The target is 50S ribosomal protein L30 from Candidatus Woesearchaeota.

Target sequence: MAKKQKAQDQQVVGEDSTLKELRQKITDNKVVLGTERVLKALREQAVERVLVARNCPDQIRNDLVHYAALVNIPIITLGLNNEELGVFCKKNFFVSVLATQ

Starting nanobody (VHH), numbered sequentially along the chain: QVQLQESGGGLVQPGGSLRLSCTASESIFRLISMGWYRQISGKERELVARIYSSGGLKDYSDSVKGRFTITRDNTKNTVYLQMNSLKRGDTAVYYCNAAVLWPDRIEDIWGQGTQVTVSS

In silico complex, binder last:
Amino acid sequence: MAKKQKAQDQQVVGEDSTLKELRQKITDNKVVLGTERVLKALREQAVERVLVARNCPDQIRNDLVHYAALVNIPIITLGLNNEELGVFCKKNFFVSVLATQ
Amino acid sequence: QVQLQESGGGLVQPGGSLRLSCTASESIFRLISMGWYRQISGKERELVARIYSSGGLKDYSDSVKGRFTITRDNTKNTVYLQMNSLKRGDTAVYYCNAAVLWPDRIEDIWGQGTQVTVSS
């Protein structure tokens, strides 16, 4: 792993490869949308990674960091805001938080 | 009522190039993204390229990466798709799309479609 890159809740990861993987998971119906559903999935240890919109509120992000750390699940911050992530997920509503499974 | 007008389609030989443009009939209030989808005969409509408004991030399908480039005019009413190194498999109807924010939901606006045919 490169010295200057670490799994952090404030870091924007290379969008092209991350978005490609997310699109595949969406197609496979292996995503959970929304903070409450993601927190539930984390408690059930049924999460590969958590992804958050660029403008995800700090309180929500801090809660996710806390719970994801307890189960050793990475959190990735996307370059998309919640409106754009909603479009990416093929939804007619905003998406601030999602998890892949 | 906003309408999207596509242009630039047509017939081209393999290896050739085309440039599609898509212009909104009026300013799109609260535009989230613009881009193109295509429908290859006998298949479902699929994403080709999209550009997001706030950060300018671009999203390409794997089948067109490195060959197609999406750009947006700073006026925000027009996007372009430069299609290079065209293959017979790129033959499709290309539809412009805009994702628009309403107060409580996101709505897709679609163009009428423009035919691109790659044939020798």

All structures and binding effects here come from computation, not measurement.

## Design 1: Y52→K

Y52→K was computed to be negative for binding relative to the starting sequence. The binder's Y52, in CDR2, had packed against target L80, E84 and V87, and with lysine there was no reliable binding pose. A flexible, charged chain probably could not replace a broad ring on this partly hydrophobic surface.

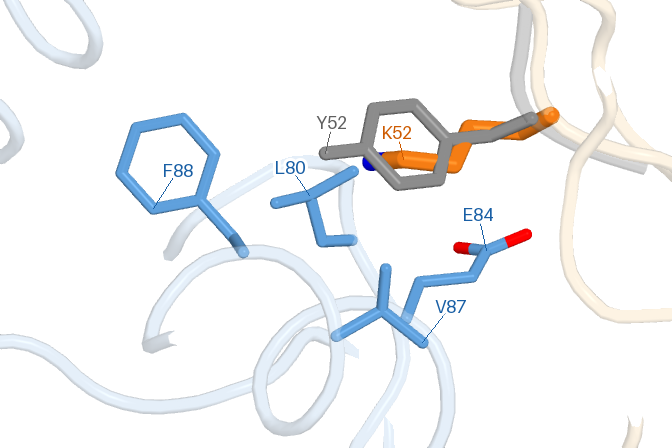
Y52→K overlaid on the parent pose near target L80, E84, V87 and F88, with the old side chain gray, the new one orange and target residues blue. These views use one predicted model apiece and draw its polar contacts as dashes; the text counts only contacts that most of the models share.

## Design 2: L57→Q/D59→Y

L57→Q/D59→Y probably made a worse binder than the parent sequence. In CDR2, L57 had rested on target G79 and L80, while D59 formed a salt bridge with target R23 and touched F88. The variant could not be placed confidently. Losing either the hydrophobic side chain or the negative charge could have been responsible.

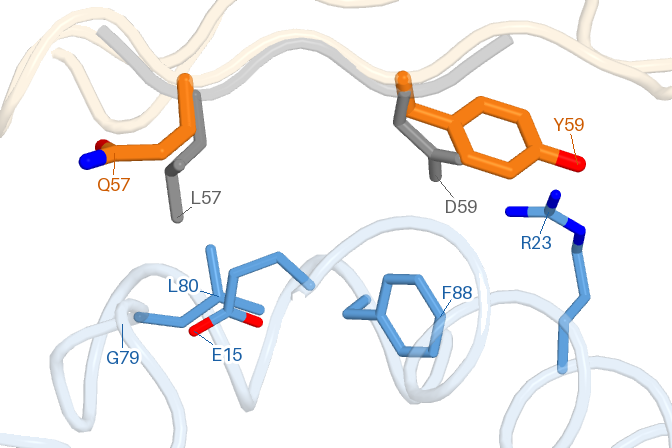
L57→Q/D59→Y overlaid on the parent pose near target R23, G79, L80 and F88.

## Design 3: L57→P

With L57→P in place, predicted binding was weaker than for the parent sequence. No dependable pose emerged. Proline may have given up leucine's reach toward target G79 and L80, or distorted the CDR2 backbone.

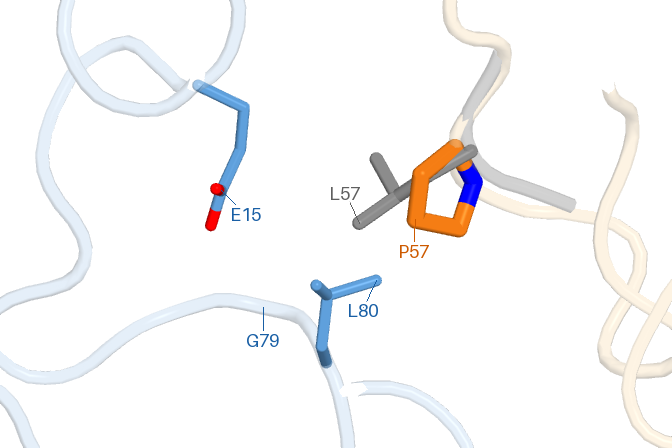
L57→P overlaid on the parent pose near target G79 and L80.

## Design 4: G55→A/D59→E

On trying G55→A/D59→E, modelled binding rose, and this became the parent sequence. In CDR2, G55 had only grazed target E84, whereas A55 packed on L80 and made a backbone hydrogen bond to E84. E59 kept the salt bridge to target R23 and the contact with F88, although the binder's framework D62 stopped packing on target K20. The new contacts at 55 offer a plausible explanation, but neither substitution was tested alone.

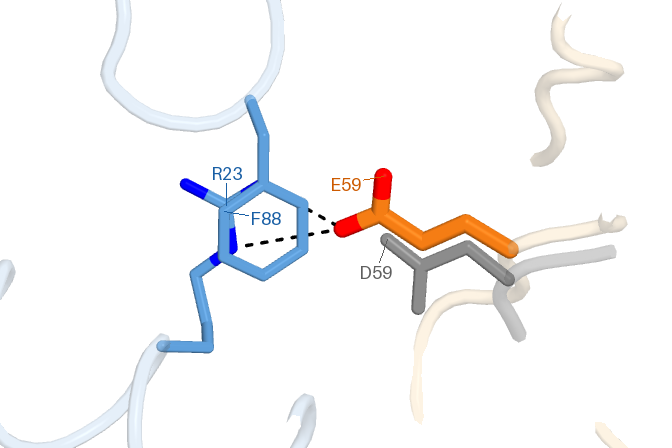
D59→E beside target R23 and F88.

## Design 5: P103→K

P103→K was computed to be strongly positive for binding and was carried forward. Neither proline nor lysine at this CDR3 position touched the target consistently, so the contacts did not explain the gain. An effect on loop shape or overall charge is possible.

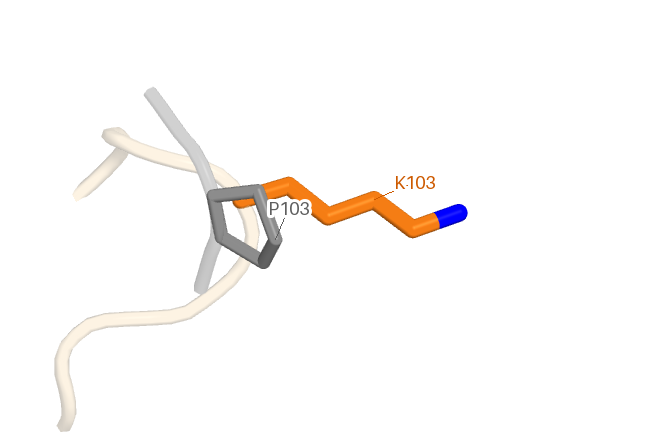
P103→K, with no target residue close enough to draw.

## Design 6: I106→D

I106→D probably made a much worse binder than the parent sequence. In CDR3, I106 had packed against target G86, V87, N92, F93 and F94, with a backbone-to-backbone hydrogen bond to N92. Aspartate left no convincing pose, plausibly because a short, charged group is a poor fit for this largely nonpolar site.

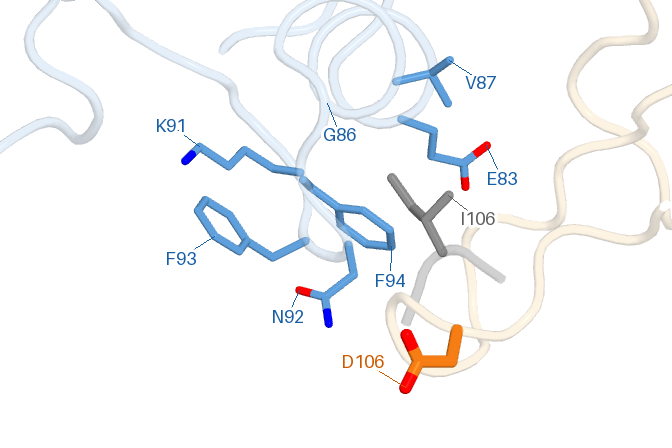
I106→D overlaid on the parent pose near target G86, V87, N92, F93 and F94.

## Design 7: Y52→N

With Y52→N, expected binding was far weaker than for the parent sequence. The tyrosine by now covered target F88 as well as L80, E84 and V87. Asparagine gave no reliable pose, suggesting that a small polar group could not span that patch.

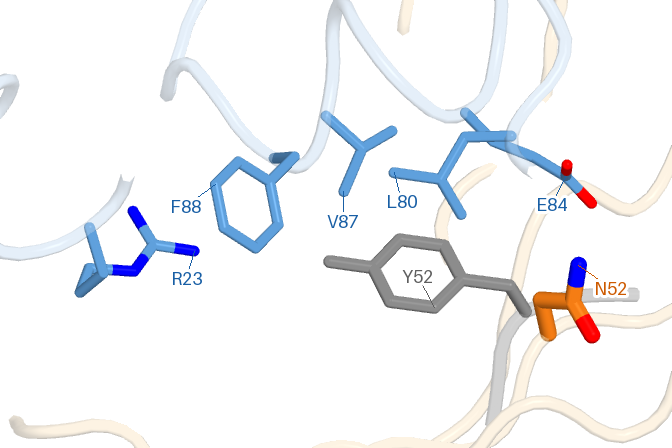
Y52→N overlaid on the parent pose near target L80, E84, V87 and F88.

## Design 8: S33→F

S33→F sent modelled binding sharply down from the parent sequence. S33, in CDR1, had only brushed target V87, and with phenylalanine the complex could not be modelled confidently. That light contact apparently did not mean there was room for a large side chain.

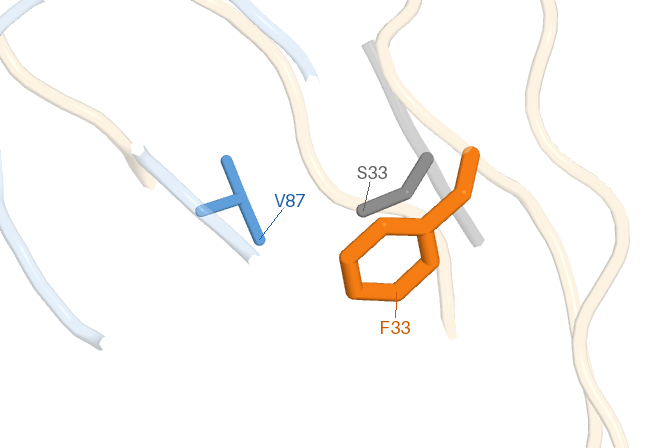
S33→F beside target V87.

## Design 9: S54→R/E59→K

S54→R/E59→K was computed to be strongly negative for binding. The binder's S54, in CDR2, had hydrogen bonded to target R54 and, through the backbone, to E84, while E59 paired with target R23 and packed on F88. The variant adopted a different pose, in which the new arginine had no lasting contact and K59 hydrogen bonded to target N72. Both substitutions put positive charge where a target arginine had been the partner, so repulsion is a reasonable guess, though their effects were not separated.

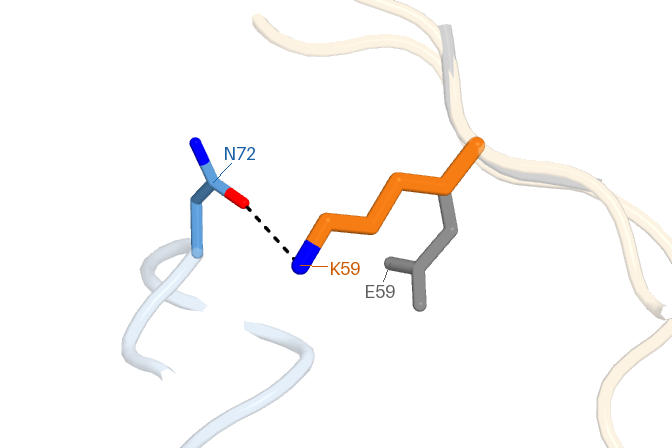
E59→K beside target N72, with the old binder laid onto the new pose.

## Design 10: I32→N

I32→N probably made a far poorer binder than the parent sequence. I32, in CDR1, had lain against E83, E84 and V87 on a target helix, and asparagine yielded no trustworthy pose. Despite the two acids, this spot seemed to favor nonpolar packing, presumably against valine and the glutamates' carbon chains.

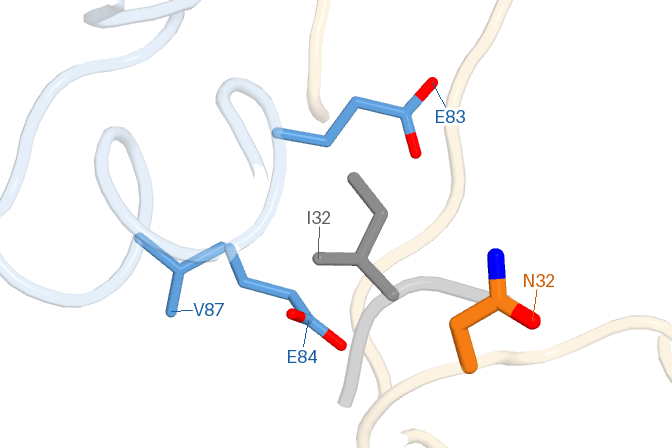
I32→N overlaid on the parent pose near target E83, E84 and V87.

## Design 11: Y52→F

With Y52→F, predicted binding was much weaker than for the parent sequence. Phenylalanine still packed on target L80, E84, V87 and F88, but the binder's R50, also in CDR2, lost its contact with V87. The hydroxyl may have helped position the ring or its neighbors, though the contacts hardly accounted for so large a drop.

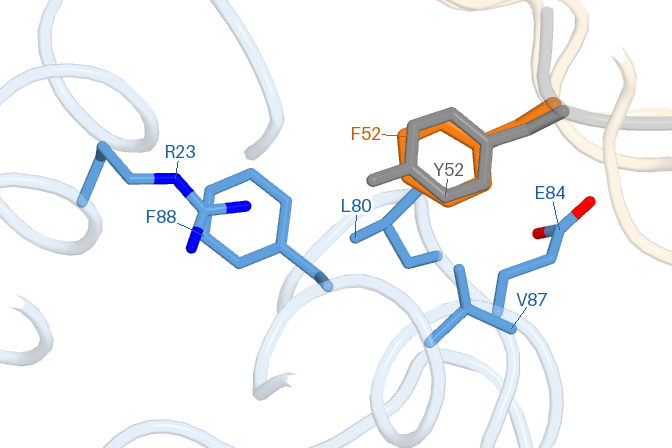
Y52→F among target R23, L80, E84, V87 and F88.

## Design 12: Y52→R/I106→Y

On trying Y52→R/I106→Y, modelled binding fell steeply. The pair replaced both the ring over target L80 and F88 and the isoleucine between V87 and the N92–F94 loop, and no credible pose remained. Tyrosine may have been too bulky at 106, but losing Y52 could have been enough by itself.

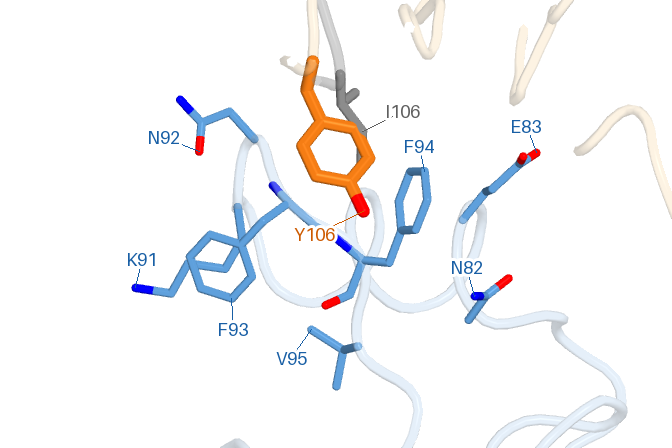
I106→Y overlaid on the parent pose near target N92, F93 and F94.

## Design 13: Y52→S/A55→M

Y52→S/A55→M was computed to be very unfavorable for binding, and the pose became uncertain. Serine was presumably too small to cover tyrosine's patch, and methionine may have crowded the spot where A55 met target L80 and E84. Since other replacements of Y52 had already fared poorly, this said little about methionine itself.

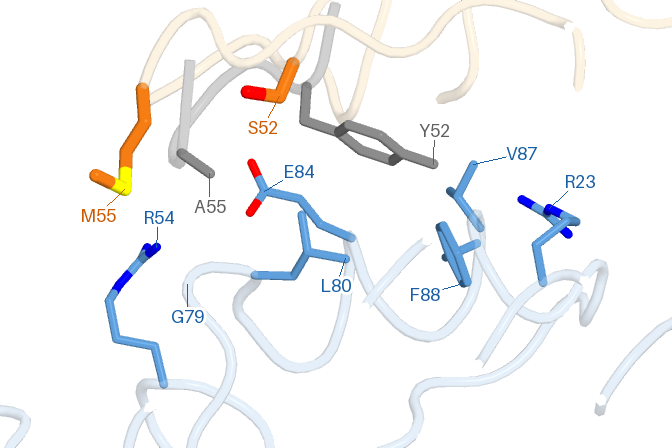
Y52→S/A55→M overlaid on the parent pose near target L80, E84, V87 and F88.

## Design 14: I32→R

I32→R probably bound far less well than the parent sequence. Arginine could in principle have paired with target E83 or E84, which isoleucine had packed against along with V87, but no reliable pose formed. As with asparagine, the likely cost was the loss of a compact hydrophobic contact.

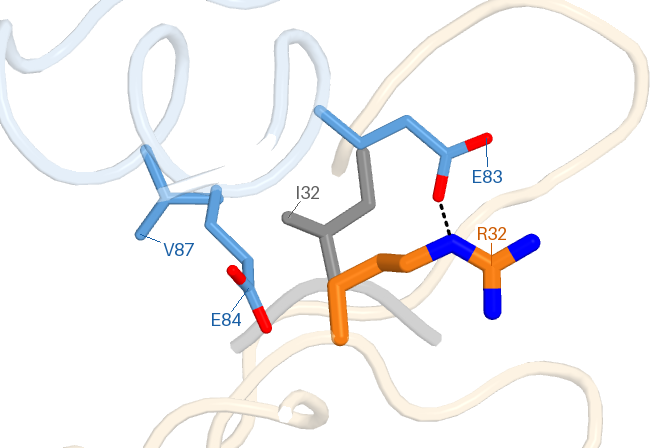
I32→R beside target E83, E84 and V87.

## Design 15: A99→V

With A99→V, expected binding was far below that of the parent sequence. Both side chains at this CDR3 position touched target V87. With valine, however, the binder's I106 lost its packing on G86 and V87 and its backbone hydrogen bond to N92. The added bulk seems to have displaced a more valuable neighbor.

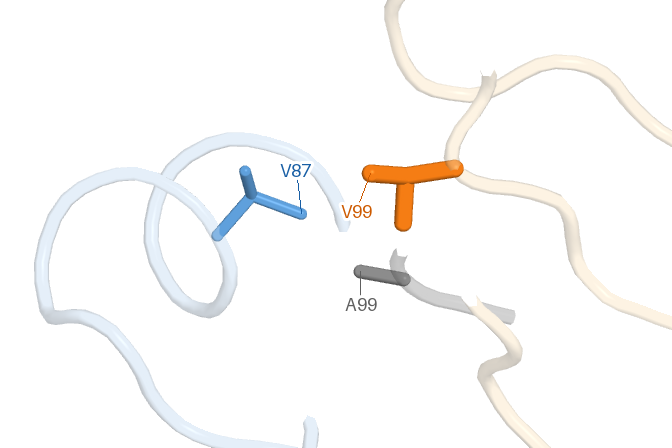
A99→V beside target V87.

## Design 16: S33→K

S33→K made modelled binding drop sharply. Lysine packed on target V87, which serine had only skimmed, and the binder's Y52 gained a hydrogen bond to target R23. In exchange, the binder's R50 and Y52 both came off V87, and I106 came off G86. Together with the phenylalanine result, this suggested that bulk at 33 disrupts the packing around V87.

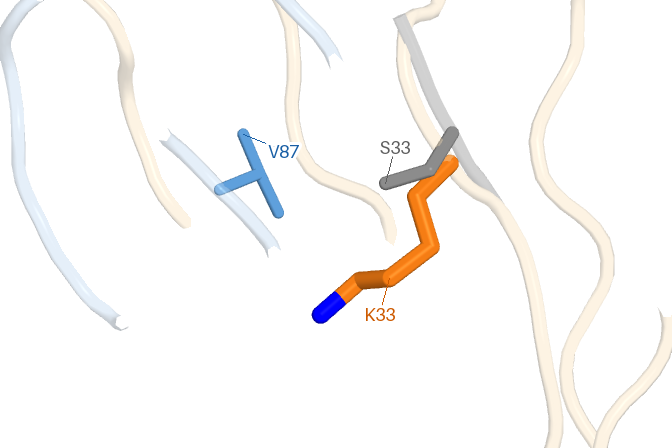
S33→K beside target V87.

## Design 17: L101→P

L101→P was computed to be positive for binding relative to the parent sequence and was kept. In CDR3, leucine had packed on target F94, and proline held that contact while adding one with E83. Its ring may also have steadied the loop in a suitable shape.

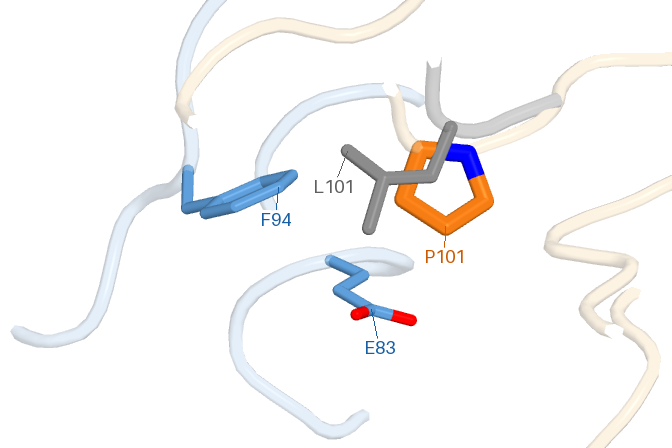
L101→P beside target E83 and F94.

## The overall best design

Design 17 was the best, carrying G55→A/D59→E/L101→P/P103→K. It had a confidently modelled interface and was predicted to bind far better than the starting nanobody.

Final sequence: QVQLQESGGGLVQPGGSLRLSCTASESIFRLISMGWYRQISGKERELVARIYSSAGLKEYSDSVKGRFTITRDNTKNTVYLQMNSLKRGDTAVYYCNAAVPWKDRIEDIWGQGTQVTVSS

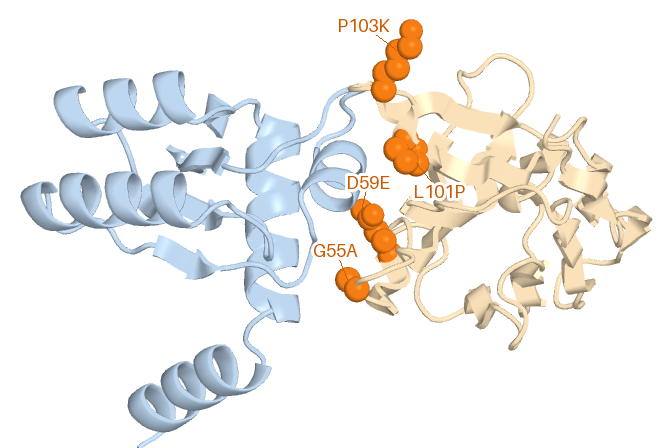
The whole final complex, with the target pale blue, the binder pale orange and the side chains that differ from the start as orange spheres.

## What this target wants from a binder

The predictions favored close packing around the target helix bearing E83, E84, V87 and F88, extending to L80 on one side and the N92–F94 loop on the other. Binder positions 32, 52 and 106 appeared to carry this core. They favored isoleucine at 32, isoleucine at 106 with its backbone bond to N92, and specifically tyrosine at 52, where even phenylalanine fell well short. Next to target V87, small side chains did best: serine at 33 and alanine at 99.

Around that core, the best model had binder S53, S54 and A55 making backbone hydrogen bonds to target E84, and binder L57 packing on target L19 and L80. Salt bridges joined binder E59 to target R23 and binder R30 to target E83. An acid at 59 looked worth keeping, although that position was never changed alone. In CDR3, the predictions favored proline at 101, against target E83 and F94, and lysine at 103, for reasons the contacts did not reveal.

They argued against polar or charged replacements at 32, aspartate at 106, any of the tested replacements for Y52, extra bulk at 33 or 99, proline at 57, and positive charges placed together at 54 and 59.